# Nanobody design against an (S)-ureidoglycine aminohydrolase cupin domain protein

The target is an (S)-ureidoglycine aminohydrolase cupin domain-containing protein from Pseudomonadota.

Target sequence: MGVLNLKKLPEIAEDQLEDWGAVPEPIDSEPSLLRGLTLAENEDGSEVGVWTCTPGKWRRKIQDAEMCYFTHGSCTYTDEQGNVTEINAGDMVYFPAMSLGIWEIKEHSRNAYITYKSK

Starting nanobody, numbered sequentially along the chain: QVQLVESGGGLVQPGGSLRLSCAASGFLLIYKVVGWFRQDPGKEREFVAALESGSDNAAYADSVKGRFTISRDNAKNTLYLQMNNPKPEDTAVYYCARAKHKFYDYTPEGWGYWGQGTQVTVSS

Co-folded model of the target and the binder:
């Protein structure tokens, strides 16, 4: 297929992103809410897209290797060993496959991502 | 075009067995999270079993754990639900589905590509 271009990612309005509902494993009583857009899904299982998340804490298993570039927000990801990764707008972060941990979304956050199968 | 087509339903005796099939086209099952839901008349669809992408790791509803087994055949691109020791409460329409996005949970709202379903009836 052809080139897919999502212009001006930081400026895309929230209502142009699909409602993905509440996070699957919330820790807070008022769960964080997700919006997103899957830009591409490939036959090898890799995926490219965008997601946004409202403030809150939630548990997340990151099954596939994943790179995220954050255009907005502030958050941390704390792994099961207690290692804290602090993430802010402008940061690029890489998660190895099968990362287990807790997101804490401090400010409404947005990223572009790619997931892929790794060995 | 993504399609999931269920088959293999029918009448089964309590304590017997039945295997449901779900033929997938338009994508490879091994790269997506896929699973089975079921629905009684007048009720919401409920989760039965799911298989993680890229592995044989499975999740099961408590009501079927130890009795049902989810699996896939990558060469045929087909998902299976082996139903052993079925009970009358397992009577339902069974649907194959695929998670819509990477933040899925086991509620039906995050799943899609539903087929028409296959009826399973466990005689009393």
């Amino acid at each position: 297929m052809g080139v897919l271009n999502l212009k001006k990612l930081p400026e895309i309005a929230e209502d142009q992103l699909e409602d993905w509902g509440a996070v699957p494993e919330p820790i807070d009583s008022e769960p964080s809410l997700l919006r997103g857009l899957t830009l591409a899904e490939n036959e090898d299982g890799s995926e490219v897209g965008v997601w946004t998340c409202t403030p809150g804490k939630w548990r997340r298993k990151i099954q596939d290797a994943e790179m995220c570039y954050f255009t907005h927000g502030s958050c941390t990801y704390t792994d099961e060993q207690g290692n804290v990764t602090e993430i802010n707008a402008g940061d690029m972060v890489y998660f190895p496959a099968m990362s287990l941990g807790i997101w804490e979304i401090k400010e409404h956050s947005r990223n572009a991502y790619i997931t892929y199968k790794s060995k | 075009q993504v399609q999931l087509v269920e088959s293999g339903g029918g009448l089964v005796q309590p304590g017997g067995s039945l295997r449901l099939s779900c033929a997938a086209s338009g994508f490879l099952l091994i790269y997506k999270v896929v699973g089975w839901f079921r629905q009684d008349p007048g009720k919401e669809r409920e989760f039965v079993a799911a298989l993680e992408s890229g592995s044989d790791n499975a999740a099961y509803a408590d009501s079927v754990k130890g009795r049902f087994t989810i699996s896939r055949d990558n060469a045929k691109n087909t998902l299976y639900l082996q139903m052993n020791n079925p009970k009358p409460e397992d009577t339902a329409v069974y649907y194959c589905a695929r998670a819509k996005h990477k933040f899925y949970d086991y509620t039906p709202e995050g799943w899609g590509y539903w087929g028409q379903g296959t009826q399973v009836t466990v005689s009393s």

Every structure here is a computed model, and every outcome is a prediction from those models, not a measurement.

Variant 1. K102M replaces a CDR3 lysine that forms a salt bridge with target E66 and lies against W51 and Y113. Its backbone hydrogen-bonds to target R60, whose like charge is nearby. The variant ranks lower than the start, which remains the working design. No reliable binding pose emerges, so the cause is uncertain, though this starting interface may depend on the salt bridge.

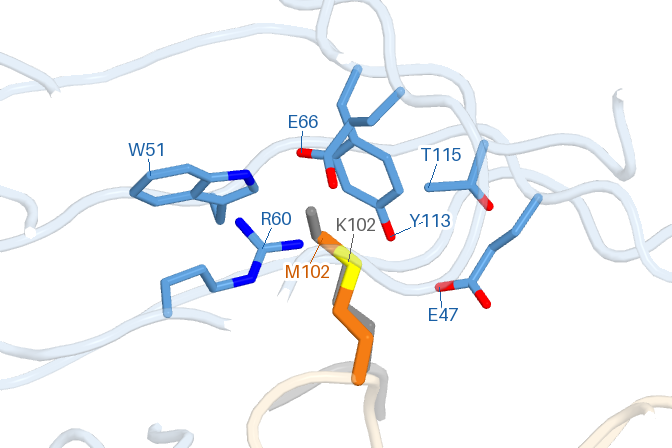
K102M near target R60, E66 and Y113, with the old side chain gray, the new one orange and target residues blue. Only one of the repeated predictions is pictured each time, with dashes for its possible hydrogen bonds; only those that persist from model to model count as bonds in the text.

Variant 2. Y31H in CDR1 comes with H101S, D105N and G110Y in CDR3. Binder Y31 rests on target E43, D44, G45 and K117, H101 on target W20 and D105 on target P24, while G110 has no stable partner. The predicted effect is positive, and all four substitutions enter the working design. S101 gives up the W20 contact, but H31, N105 and Y110 hydrogen-bond to the target backbone at D44, P24 and A22, respectively. These bonds may outweigh the losses, which include binder R98's salt bridge with target E41, but no single substitution can be credited.

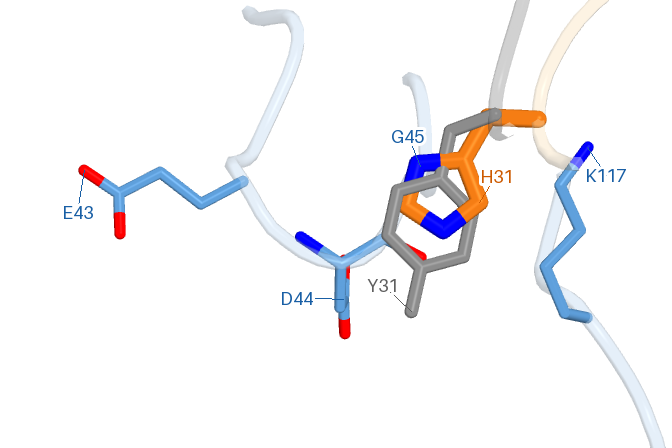
Y31H beside target E43, D44, G45 and K117.

Variant 3. L28T changes a CDR1 leucine that has no lasting contact with the target. It scores about level with the working design and is not kept. Threonine finds no partner either, which probably explains the indifference, although binder H31 loses its hydrogen bond to target D44.

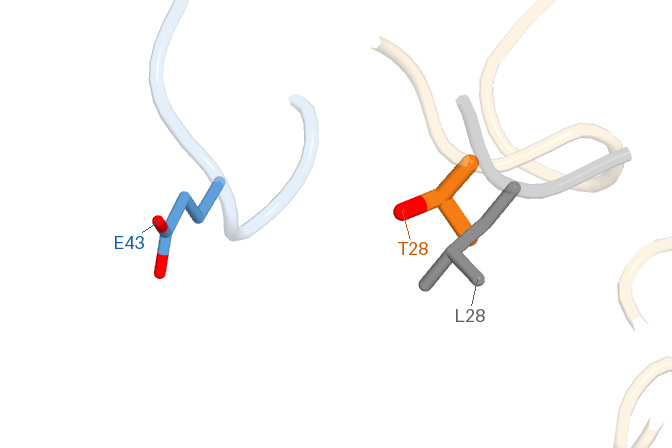
L28T with target E43.

Variant 4. Y104L replaces a CDR3 tyrosine that leans on target Q63 and hydrogen-bonds to it. This variant is predicted to bind better and becomes the working design. Leucine only grazes target P24, but the binder shifts: its R98 and K100 form salt bridges with target E41 and E18, and its S101 reaches target W20, while its E52 parts from target K61. The benefit probably comes from this repositioning, which the smaller side chain may allow.

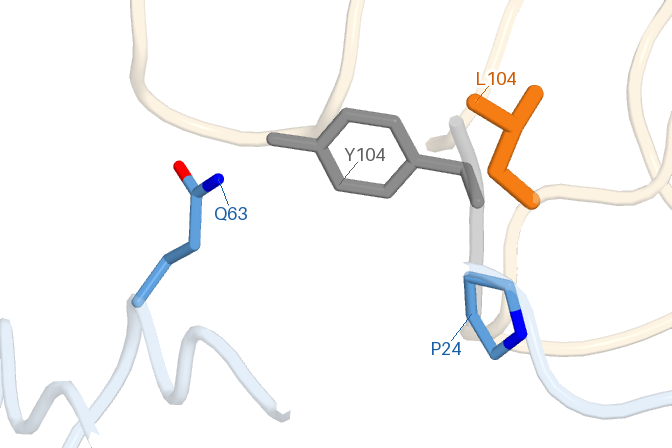
Y104L with target P24 and Q63.

Variant 5. G54D and N57T in CDR2 accompany S101N and K102M in CDR3. Binder G54 and N57 skim target Q63, with N57 also near K61; S101 touches target W20, and K102 engages target E66 and Y113. The ranking is essentially unchanged, and the working design stays. D54 gains a salt bridge with target K117 but approaches the acidic D64, while M102 keeps Y113 and loses the E66 pairing. T57 and N101 behave like their predecessors. Gains and losses may cancel, or each may be small.

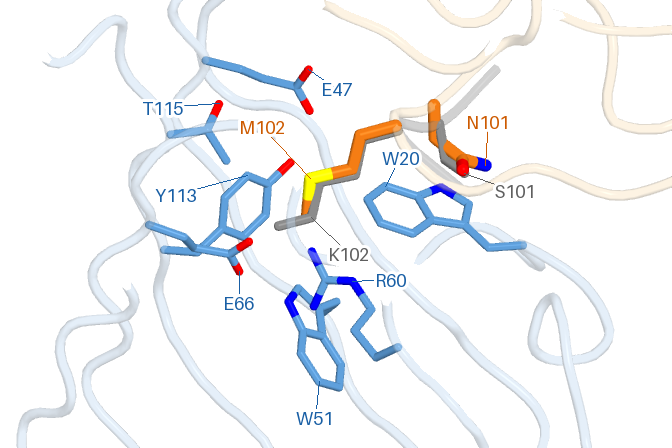
K102M and S101N among target W20, R60, E66 and Y113.

Variant 6. F103W enlarges a CDR3 ring seated in a largely hydrophobic pocket of target W20, P24, L34, W51, W58 and R60. The substitution is expected to hurt and is dropped. Tryptophan keeps most of these neighbors but exchanges R60 for target I62. Contacts gained elsewhere do not compensate, suggesting that the larger ring fits the pocket less comfortably.

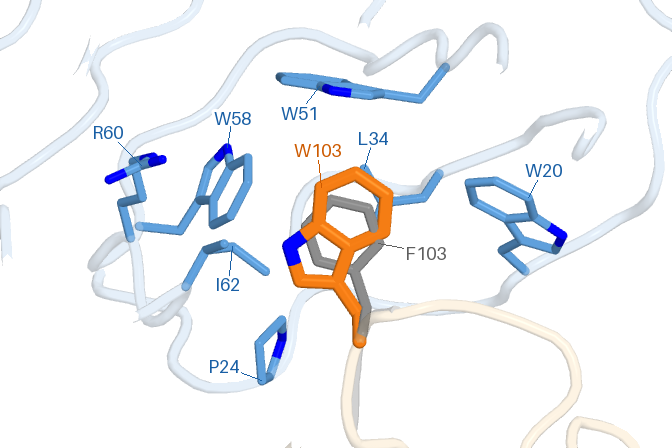
F103W among target W20, P24, L34, W51, W58, R60 and I62.

Variant 7. E109L removes a CDR3 negative charge that lies close to another on target D19. The predicted effect is neutral, so E109 remains. Leucine makes no persistent target contact. The repulsion it relieves is probably weak, as is common when water screens surface charges.

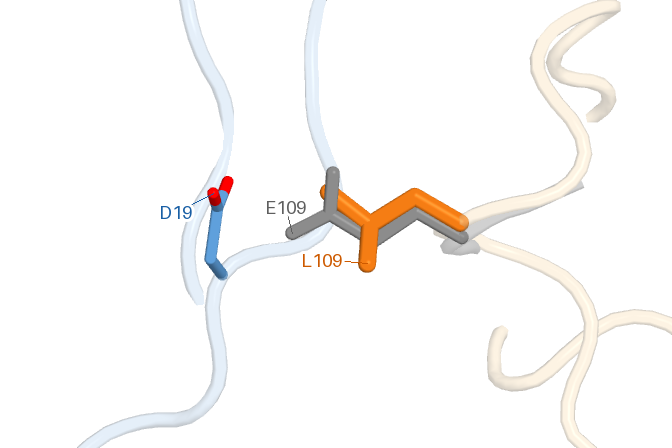
E109L with target D19.

Variant 8. K102I puts a branched hydrophobic residue in place of the lysine that pairs with target E66, rests on Y113 and sits near R60. It ranks alongside the working design and is not carried forward. Isoleucine retains Y113, and binder H31 and S53 gain hydrogen bonds to target D44 and D64. The salt bridge appears dispensable in this background, perhaps because those bonds and relief from R60's charge offset its loss.

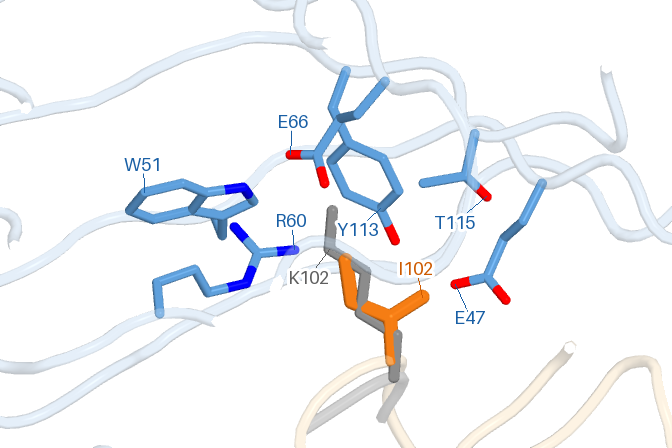
K102I near target W51, R60, E66 and Y113.

Variant 9. F103A trims to a methyl group the side chain that contacts target W20, P24, L34, W51, W58 and R60. The variant scores far below the working design and is discarded. The binder can no longer be placed with confidence. Alanine would leave the pocket largely empty, so F103 is probably a central anchor, and the tryptophan result suggests that its size matters in both directions.

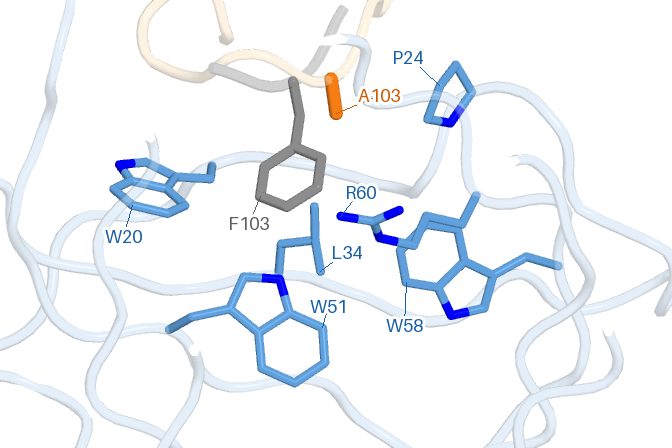
F103A among target W20, P24, L34, W51, W58 and R60.

Variant 10. S101Y replaces a small CDR3 residue that lies against target W20. It ranks higher, and Y101 joins the working design. Tyrosine spans target E18 and W20, while binder K102 also reaches W20 and binder H31 and N57 gain hydrogen bonds to target D44 and K61. Broader packing by the ring likely outweighs the lost salt bridges from binder K32 and K100 to target E47 and E18.

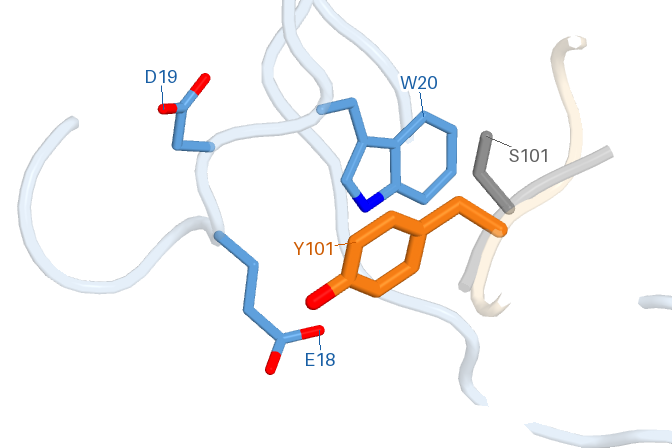
S101Y beside target E18, D19 and W20.

Variant 11. S55T and N57S in CDR2 are combined with Y101H and N105D in CDR3. Binder S55, N57 and N105 hydrogen-bond to target Q63, K61 and the A22 backbone, respectively, and Y101 covers target E18 and W20. The predicted effect is strongly negative, and none is kept. T55 and D105 lose their hydrogen bonds, whereas S57 retains its own; H101 bonds to the W20 backbone but leaves E18. Lost bonds, reduced packing and a new negative charge near an acidic stretch could all contribute.

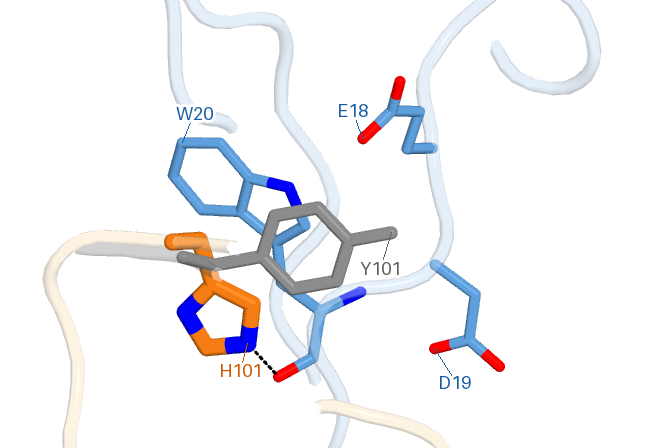
Y101H beside target E18, D19 and W20.

Variant 12. E52Y and G54N in CDR2 come with L104F and N105K in CDR3. Binder E52 sits near the like charge of target E25, G54 brushes target D64 and K117, L104 brushes target A22 and P24, and N105 bonds to the A22 backbone. The combination is predicted to bind far worse and is set aside. Y52, N54 and K105 settle against target Q63, K117 and A22, while F104 hardly reaches P24. The A22 hydrogen bond disappears, and binder N57 switches from target K61 to Q63. Either change, or the ring at position 104, could be costly, but their effects cannot be separated.

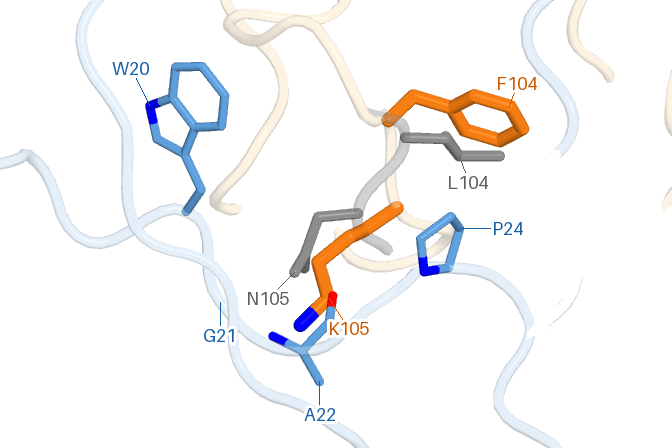
N105K and L104F with target W20, G21, A22 and P24.

Variant 13. L104Y restores the starting tyrosine where leucine lightly touches target A22 and P24. It scores below the working design, so leucine stays. Tyrosine makes only glancing contact with target P24 and Q63. Binder N105 and Y110 gain contacts with P24, but binder H31 loses its bond to target D44 and its packing against K117. As variant 4 also suggests, this position seems to act through how the rest of the binder sits.

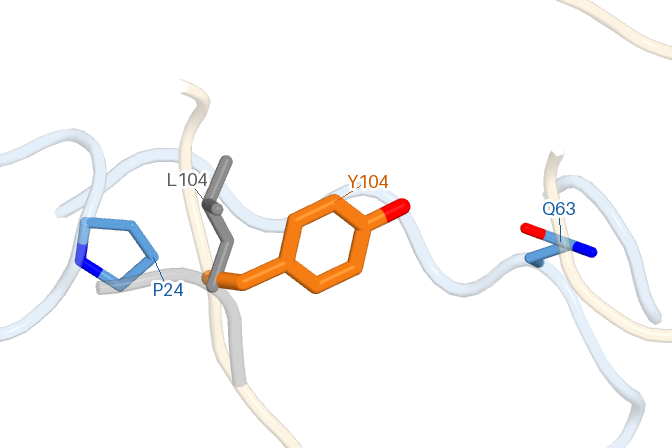
L104Y with target P24 and Q63.

Variant 14. K32Y replaces the CDR1 lysine that forms a salt bridge with target E41. The variant ranks far lower, and K32 is retained. Tyrosine touches and hydrogen-bonds to E41, but the pose moves and binder H31 leaves target D44 and K117. The charge pair probably holds CDR1 in register on this acidic patch in a way that a neutral hydrogen bond cannot.

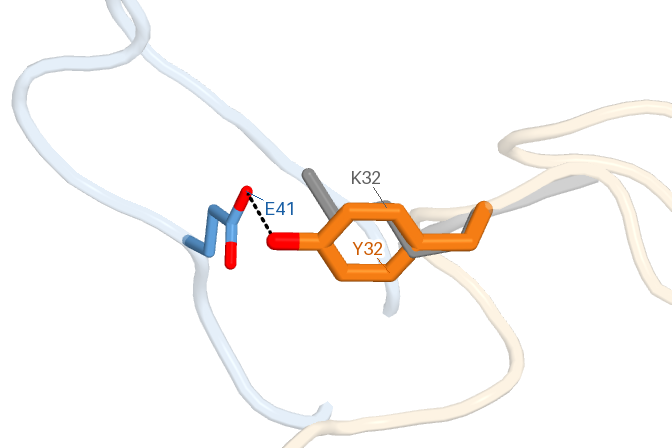
K32Y with target E41, the old binder laid onto the new pose.

Variant 15. I30Q in CDR1 joins Y101D, K102I and N105I in CDR3. Binder I30 just reaches target K117, Y101 covers target E18 and W20, K102 engages target W20, W51, E66 and Y113, and N105 bonds to the target backbone at A22. Together they are expected to hurt greatly, and the working design is unchanged. There is no dependable pose from which to read a cause. Since K102I alone is tolerated in an earlier background, plausible suspects are the aspartate near target E18 and D19 and the loss of N105's amide.

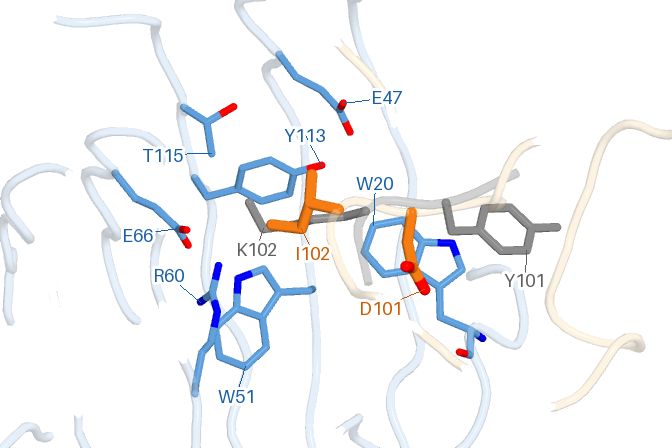
K102I and Y101D among target W20, W51, R60, E66 and Y113.

Variant 16. Y110W changes a CDR3 tyrosine that hydrogen-bonds to target D19 and lies along D19, W20 and G21. It is predicted to bind worse, and tyrosine stays. Tryptophan covers the same residues but bonds to the backbone of D19 and W20. The tyrosine hydroxyl may suit D19 better, though such similar contacts do not clearly explain the difference.

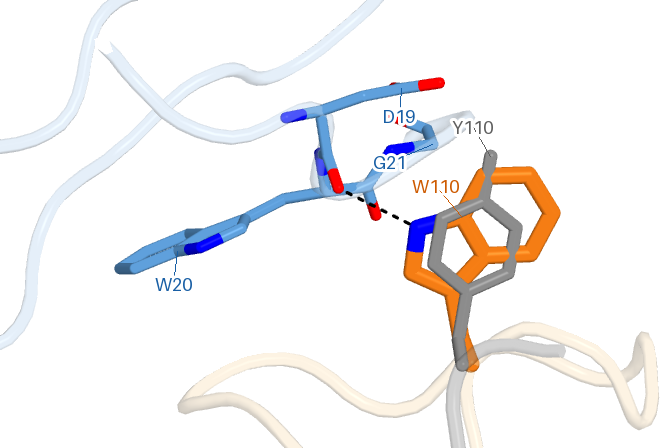
Y110W beside target D19, W20 and G21.

The best design overall is variant 10, which ranks far higher than the start and differs from it by Y31H, H101Y, Y104L, D105N and G110Y. Its interface is predicted with moderate confidence.

Final sequence: QVQLVESGGGLVQPGGSLRLSCAASGFLLIHKVVGWFRQDPGKEREFVAALESGSDNAAYADSVKGRFTISRDNAKNTLYLQMNNPKPEDTAVYYCARAKYKFLNYTPEYWGYWGQGTQVTVSS

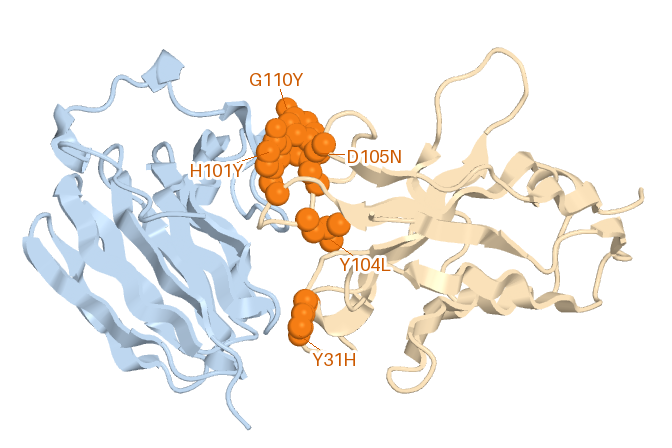
The final complex, with the target pale blue, the binder pale orange and side chains that differ from the start as orange spheres.

Against this target, the predictions favor a binder anchored by F103 in the pocket lined by target W20, W51 and W58, and by a positive K32 opposite target E41. They favor tyrosines at binder positions 101 and 110, covering the target strand from E18 to G21, and leucine over tyrosine at 104. Polar side chains at binder H31, S55, N57 and N105 supply hydrogen bonds to target D44, Q63, K61 and A22, although the evidence for them comes only from combined substitutions.

Binder positions 28 and 109 appear tolerant. Position 102 depends on context: hydrophobic residues that keep contact with target Y113 can match lysine, but no variant carrying one ranks higher. The predictions argue against shrinking or enlarging F103, trading K32's charge for a ring, or enlarging Y110 to tryptophan. More tentatively, they discourage replacing Y101 or N105, since every combination that does so ranks far lower.